# Designing a minibinder for cytidine deaminase

The target is cytidine deaminase from Micrococcales.

Target sequence: MNVDHPRDSAERSTDPAGGPSAEHEDLDFTGSLRLAPGGGSVDWDALHTQARIAMTKAYVPYSKYPVGAAGLLDTGSIVSGCNVENASYGLTLCAECTMVGQLQMSGGGRLVAFTCVNGDGEPITPCGRCRQLLHEFAAETLFIRTADGVTTLQDLLPQAFGPRDLED

Starting binder: QMSLYEYLARLYEKTVKKGNKKKFLKEIREFIAEREKEIKEEPDEDSEYNLNALRFMRSIADELEKQ

Backbone model:
């Protein structure tokens, strides 16, 4: 017996105003969330654990400051990354960057949750450059766990940098 | 038709972003409880996946409530 009644016939009504019923239909749950096989149980502790694992793989001979990042995709998969330093400072890859590399290699998807940790396993806030990097791959809302709690990328990047900002 | 993640995001925008965290917490916990009850009463092939998504939604609510 399927509890997912497939079509809300109200969605197909020719309700020209659209507005009066929007609040109910805006929040209609489809009953389906497509997690990748083997995605398992996901919560902030699981994401934190993956970020810590990634952090232990960091290549940081110069700074000694490892960072691990983990993100949940709207496909249900978890992707992770760690910083990879280079003696030529401008070539260093941040943990978010290597995580995005894995995201693309995994077949794509949009980030719905993210956290990153330092060598002590404490959540840290992504830097400004990395916030723009995450923005490129974020779902409409990306939840981020920081040392100060859960926020969104939109809150951390309150004025998105774009073409209109350059016209002034 | 929206996924659980889209529902979470939309509710957050309508409530927390407008300064009403109490409303978010009340509505999201009621939503989770109702969906868990529906799944328990009429499980299907998506039940495990939906329960995992509801657990994630609860973890967000729990973290926001601590703040």
């Amino acid at each position: 017996m399927n509890v997912d009644h497939p079509r809300d016939s109200a969605e197909r009504s020719t309700d020209p105003a659209g507005g009066p019923s929007a609040e109910h239909e805006d929040l209609d749950f489809t009953g389906s969330l497509r997690l990748a096989p083997g995605g398992g149980s996901v919560d902030w502790d699981a994401l934190h654990t993956q970020a810590r694992i990634a952090m232990t793989k960091a290549y940081v001979p110069y700074s000694k400051y490892p960072v691990g990042a983990a993100g949940l995709l709207d496909t249900g998969s978890i992707v992770s990354g760690c910083n990879v330093e280079n003696a030529s400072y401008g070539l260093t890859l941040c943990a978010e960057c290597t995580m995005v590399g894995q995201l693309q290699m995994s077949g794509g998807g949009r980030l719905v949750a993210f956290t990153c940790v330092n060598g002590d396993g404490e959540p840290i806030t992504p830097c400004g450059r990395c916030r723009q990097l995450l923005h490129e791959f974020a779902a409409e809302t990306l939840f981020i766990r920081t040392a100060d709690g859960v926020t969104t990328l939109q809150d951390l990047l309150p004025q998105a940098f774009g073409p209109r900002d350059l016209e002034d | 038709q929206m996924s659980l993640y889209e529902y979470l995001a939309r509710l957050y925008e309508k409530t927390v972003k407008k300064g009403n965290k109490k409303k978010f917490l009340k509505e999201i916990r009621e939503f989770i409880a109702e969906r868990e009850k529906e799944i328990k009463e009429e499980p299907d092939e998506d039940s495990e996946y939906n329960l995992n998504a509801l657990r994630f939604m609860r973890s967000i609510a729990d973290e926001l409530e601590k703040q």

Every structure and every change in binding described here is a computed prediction, not a measurement.

## Trial 1

Q: The parent, meaning the best design so far, is the starting binder, which has no reliable placement on the target. What does A9S do in its first helix?

A: Predicted binding is essentially unchanged. The added hydroxyl does not settle the pose, and the parent stays.

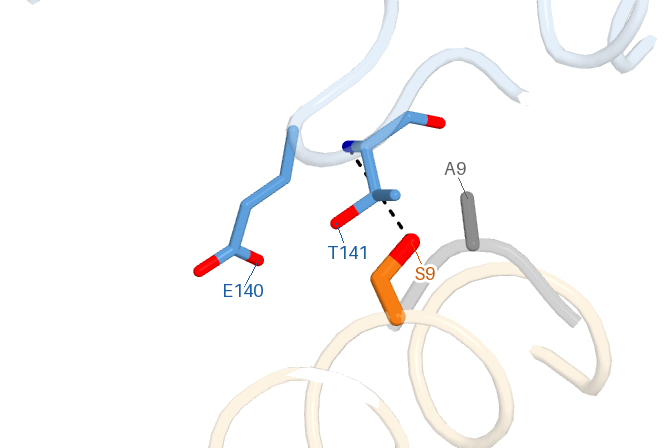
A9S near target Glu140 and Thr141, with the old side chain gray, the new one orange and target residues blue. In every panel, a dashed line is a polar contact in that particular model; the text follows the consensus of the predictions, so the two can differ.

## Trial 2

Q: Binder Phe56 and Leu64, in helix 3, have no known partners. How do F56L and L64T fare?

A: The pair underperforms in silico and is dropped. Both swaps shrink hydrophobic side chains, but with the pose still uncertain, any explanation is speculative.

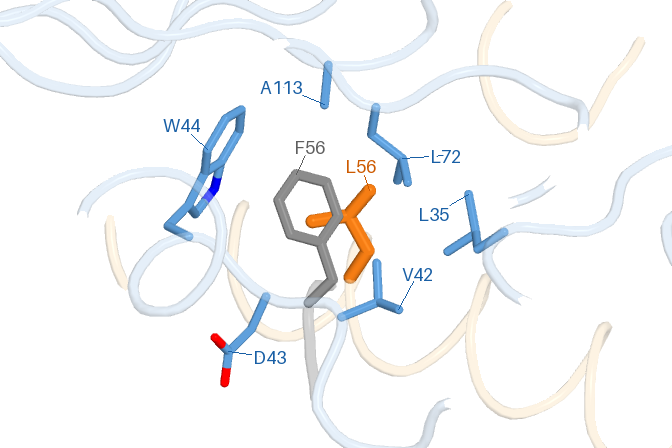
F56L with target Val42, Trp44, Leu72 and Ala113.

## Trial 3

Q: What happens with Y49H and R55E, in the same unplaced binder helix?

A: They are predicted to weaken binding and are set aside. One shrinks a ring and the other reverses a charge, but no trustworthy pose shows which matters.

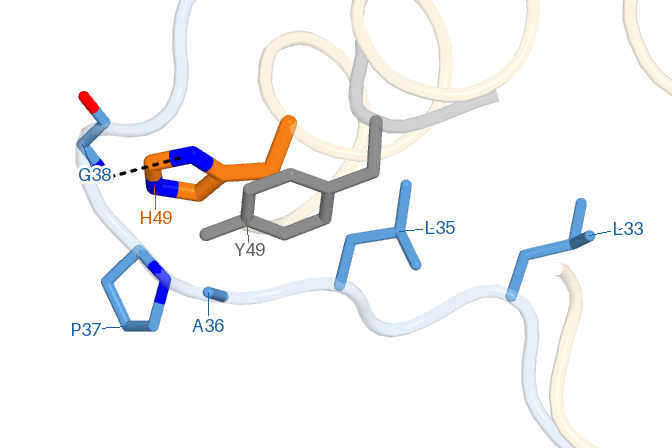
Y49H with target Leu33, Leu35 and Ala36.

## Trial 4

Q: Binder Gln1, at the N-terminus, and Glu63, in helix 3, also lack assigned contacts. What do Q1N and E63Y do?

A: Predicted binding is impaired, so the parent stays. The variant remains unplaced, leaving the cause unknown.

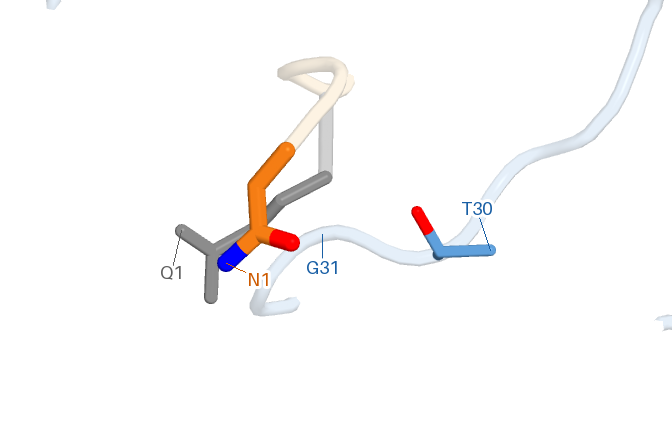
Q1N with target Thr30 and Gly31, the old binder superposed on the new pose.

## Trial 5

Q: F31W enlarges a ring in binder helix 2, and Q67P stiffens the C-terminus. Neither position has known partners. What follows?

A: This variant underperforms in silico and is discarded. Again there are no dependable contacts to interpret.

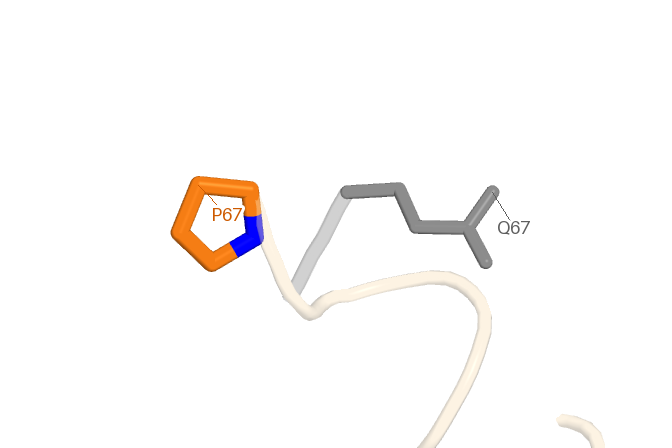
Q67P, the old binder superposed on the new pose, with no target residue close enough to draw.

## Trial 6

Q: How does A9S fare together with E13R, one turn along helix 1 of the still unplaced binder?

A: The pair is predicted to strengthen binding and becomes the parent. A defined pose emerges: binder Ser9 touches target Glu140 and hydrogen-bonds to Thr141, while binder Arg13 forms a salt bridge with that glutamate. Since A9S alone changed little, E13R appears decisive, perhaps by removing repulsion between two acids, though the serine may help it.

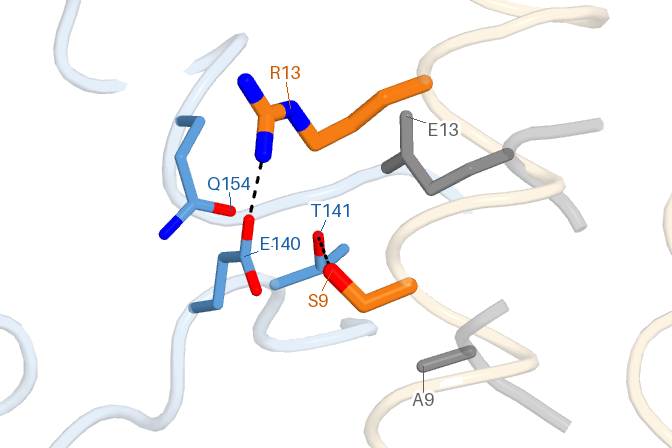
E13R and A9S with target Glu140, Thr141 and Gln154.

## Trial 7

Q: Binder Arg13 pairs with target Glu140, while binder Arg35, in helix 2, has no lasting partner. What do R13K and R35Q do?

A: They come out about level in silico, and the parent stays. Binder Lys13 keeps the salt bridge and Gln35 reaches target Phe29, as the pose shifts and trades other contacts. Arginine itself seems unnecessary at position 13.

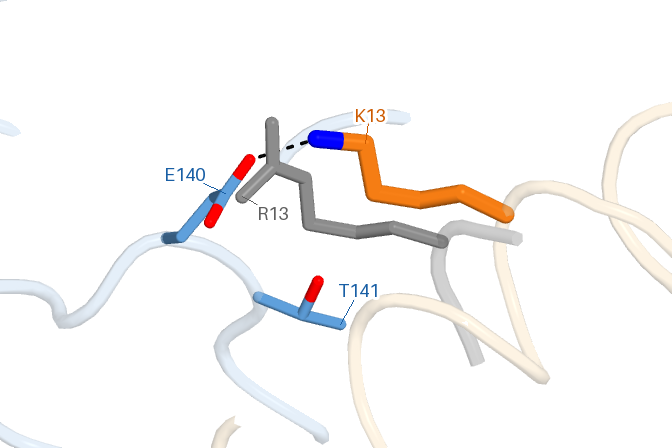
R13K with target Glu140 and Thr141.

## Trial 8

Q: Binder Tyr7, in helix 1, rests against target Leu27 and Phe29, and binder Ser59, in helix 3, against target Asp43. What of Y7F with S59N?

A: They are predicted to weaken binding sharply and are dropped. The pose becomes unreliable. The missing tyrosine hydroxyl or crowding by the larger asparagine could be responsible.

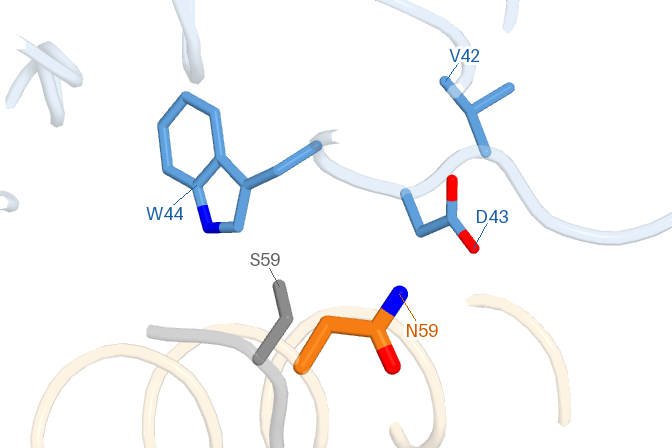
S59N with target Val42, Asp43 and Trp44.

## Trial 9

Q: Binder Leu51, in helix 3, makes no consistent target contact. What does L51Y do?

A: It underperforms in silico and is not kept. The tyrosine finds no partner, and the pose moves, costing binder Tyr5 its contact with target Asp74 and binder Arg55 its hydrogen bond to target Ser41. The bulkier ring may disturb the helix's seating indirectly.

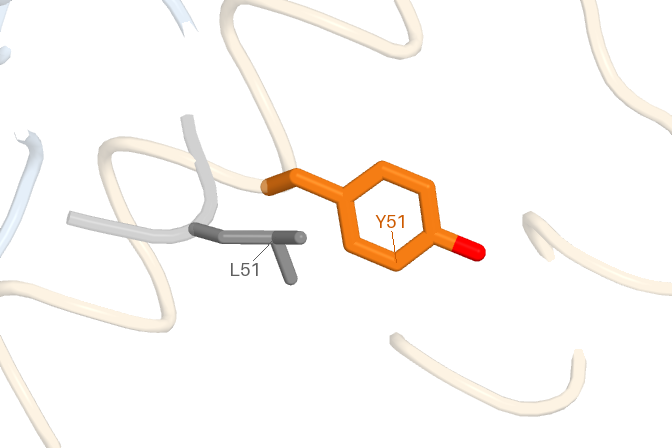
L51Y, with no target residue close enough to draw.

## Trial 10

Q: Binder Leu11, in helix 1, contacts target Leu27, and binder Phe31 contacts target Phe29. How do L11I and F31V fare?

A: Predicted binding is severely impaired, and the parent stays. No credible pose survives. Both new residues are beta-branched, which helices tend to disfavor, and valine cannot fill a ring's space, so the binder's own fold may suffer too.

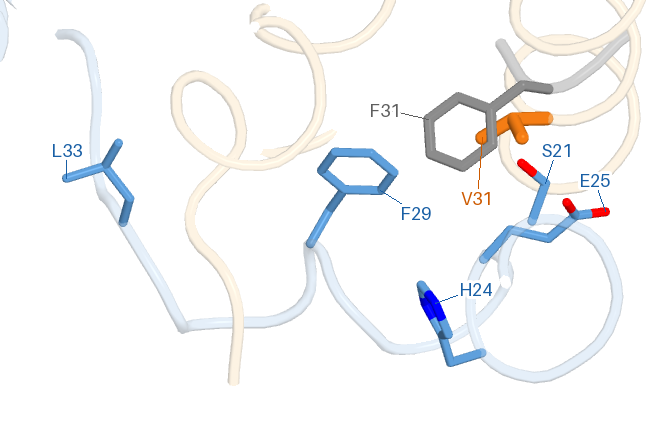
F31V with target His24, Phe29 and Leu33.

## Trial 11

Q: Binder Phe31 lies against target Phe29, and binder Arg55 hydrogen-bonds to target Ser41. What comes of F31I with R55K?

A: The variant underperforms badly in silico and is discarded. Its placement is uncertain. Loss of the Phe31 ring, shared with the previous trial, is a suspect, but neither trial isolates it.

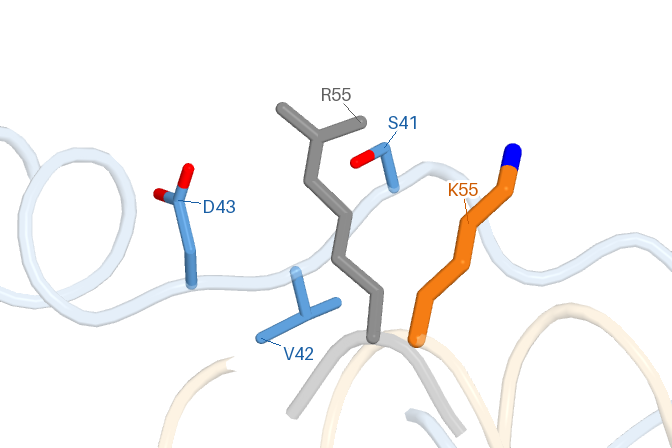
R55K with target Ser41, Val42 and Asp43.

## Trial 12

Q: Binder Lys17, in helix 1, forms a salt bridge with target Asp155. Binder Glu27, in helix 2, grazes target Glu23 and His24. What do the charge reversals K17E and E27R do?

A: They are predicted to weaken binding and are dropped. Neither new residue holds a target contact, and the pose shifts. Replacing the aspartate's partner with another acid is a plausible cause, though the swaps are not separated.

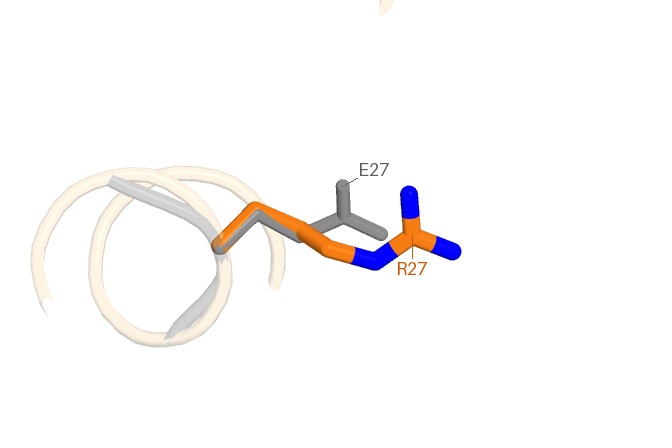
E27R, the old binder superposed on the new pose, with no target residue close enough to draw.

## Trial 13

Q: Binder Glu27 skims target Glu23 and His24. Binder Gln67 touches target Gly149 and hydrogen-bonds to the backbone of Val150. What happens with E27V and Q67E?

A: Predicted binding weakens greatly, so the parent stays. The pose is no longer dependable. Glutamate lacks glutamine's side-chain hydrogen-bond donor and brings a negative charge near target Asp148, although valine could also unsettle helix 2.

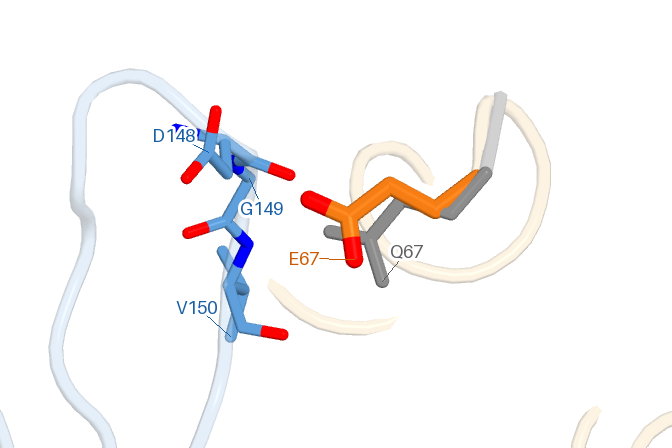
Q67E with target Asp148, Gly149 and Val150, the variant superposed on the parent's pose.

## Trial 14

Q: Binder Leu4, near the start of helix 1, only brushes target Arg34. What does L4P do?

A: It far outperforms the parent in silico and takes its place. Proline makes no lasting target contact, but the pose shifts: binder Asn52 meets target Val42, while binder Arg55 releases target Ser41. These contacts hardly explain so large a gain. Proline often suits a helix's first turn and may steady it.

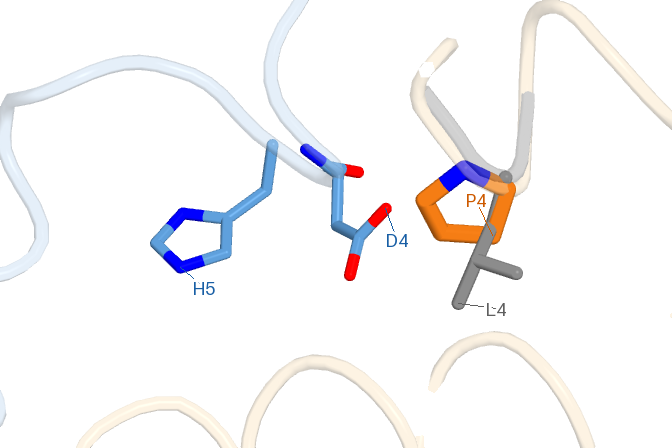
L4P with target Asp4 and His5, the old binder superposed on the new pose.

## Trial 15

Q: Binder Leu64, late in helix 3, lightly touches target Val150. How does L64E fare?

A: It is predicted to impair binding severely and is rejected. Glutamate holds no target contact, although binder Tyr7 and Phe31 reach target Phe29 in the shifted pose. A charge probably suits this hydrophobic spot poorly, and the leucine may also support the binder's core.

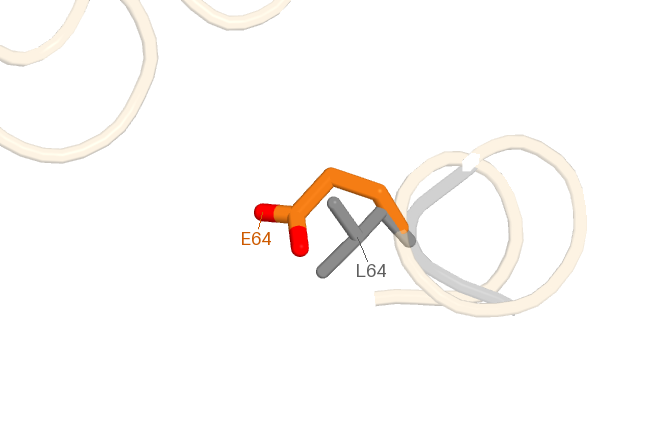
L64E, the old binder superposed on the new pose, with no target residue close enough to draw.

## Trial 16

Q: Binder Tyr12, in helix 1, lies against target Phe143 and Thr152, while binder Leu64 grazes target Val150. What do Y12R and L64Y do?

A: Together they underperform heavily in silico and are dropped. The binder has no reliable placement. Arginine may match the aromatic patch poorly, or tyrosine may be too bulky for the leucine's place.

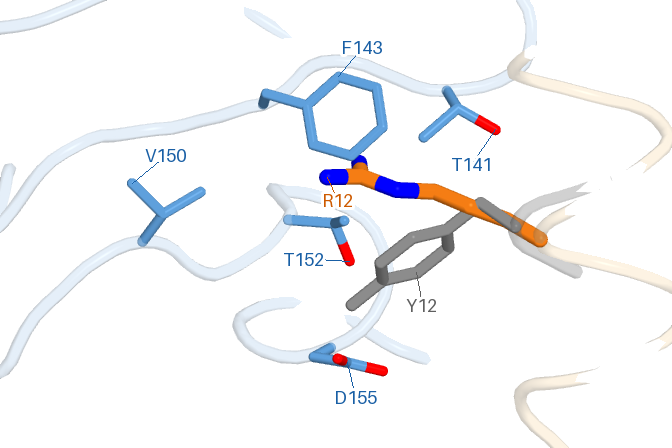
Y12R with target Phe143, Val150 and Thr152, the variant superposed on the parent's pose.

## Trial 17

Q: Binder Arg13 pairs with target Glu140, and binder Phe56 sits against target Trp44, Leu72 and Ala113. What follows from R13Q with F56M?

A: The pair is predicted to improve binding and becomes the parent. Binder Gln13 trades the salt bridge for a hydrogen bond to target Thr141. Binder Met56 keeps the ring's partners, adds target Val42, Asp43 and Leu47, and makes a backbone-to-backbone hydrogen bond with Val42.

In the shifted pose, binder Ser59 touches target Trp44 and hydrogen-bonds to its backbone, and binder Leu64 settles against target Val150. Flexible methionine may let helix 3 sit closer, though either swap could contribute.

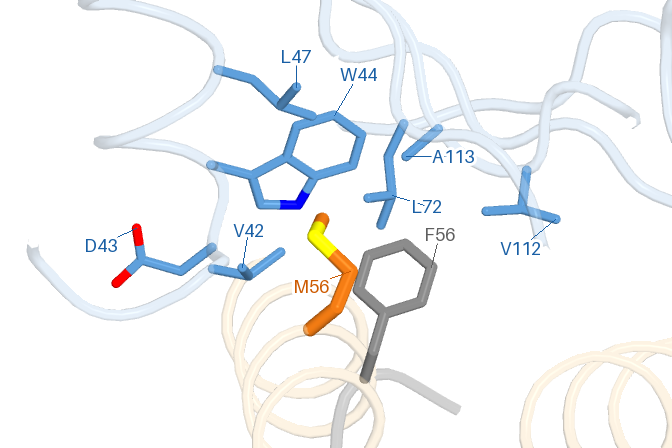
F56M with target Val42, Trp44, Leu47, Leu72 and Ala113.

## Trial 18

Q: Binder Lys23, in helix 2, has no steady partner, while binder Met56 nestles among target Val42, Trp44, Leu47 and Leu72. What do K23E and M56F do?

A: They are predicted to weaken binding, and the parent stays. Binder Glu23 finds no partner, Phe56 returns to its narrower set of contacts, and the recent gains at Ser59 and Leu64 vanish. This supports methionine as the better fit, although K23E may share responsibility.

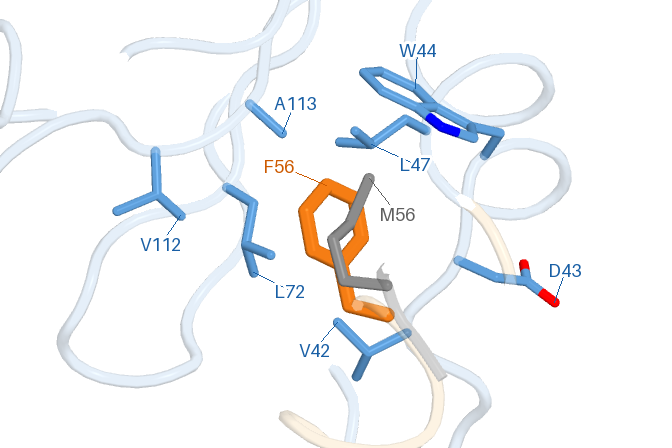
M56F with target Val42, Trp44, Leu47, Leu72 and Ala113.

## Trial 19

Q: Binder Glu48, early in helix 3, just reaches target Leu35 and Ala36. What does E48D do?

A: Predicted binding barely changes, and the swap is not kept. The shorter acid loses those marginal contacts as the pose shifts, suggesting that they contribute little.

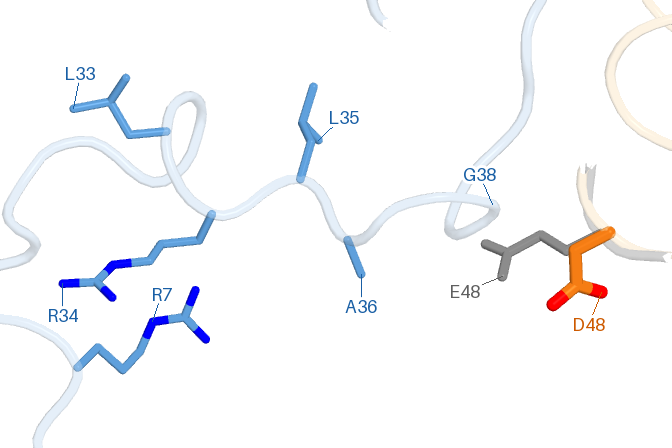
E48D with target Arg34, Leu35 and Ala36.

## What the target wants

The best design comes from trial 17 and carries L4P, A9S, E13Q and F56M. It far outperforms the starting binder in silico and has a confidently modelled interface.

Final binder: QMSPYEYLSRLYQKTVKKGNKKKFLKEIREFIAEREKEIKEEPDEDSEYNLNALRMMRSIADELEKQ

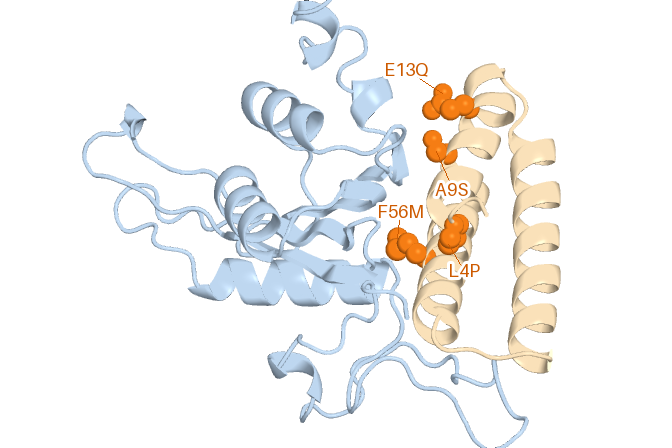
The final complex, with the target pale blue, the binder pale orange and side chains that differ from the start as orange spheres.

The predictions favor a hydrophobic center held by binder helices 1 and 3. Flexible Met56 fits the target pocket around Val42, Trp44, Leu47, Leu72 and Ala113. Binder Leu8, Tyr12 and Ile60 cover target Phe143, binder Tyr5 meets target Leu72 and Val112, and binder Leu51 and Leu64 rest on target Leu33 and Val150, respectively.

Around this center, they favor matched polar groups. Binder Ser9 and Gln13 hydrogen-bond to target Thr141, and binder Arg55 to target Ser41. Binder Tyr49, the small Ser59 and Gln67 bond to the target backbone at Asp74, Trp44 and Val150, respectively. Positive binder Lys17 pairs with target Asp155, and negative binder Glu63 with target Arg145. Proline is favored at binder position 4, apparently for shape rather than contact.

Single swaps argue against glutamate at binder position 64 and tyrosine at 51. Paired swaps suggest, less firmly, avoiding acids at 13, 17 and 67, a rigid ring at 56, and loss of the rings at 12 and 31.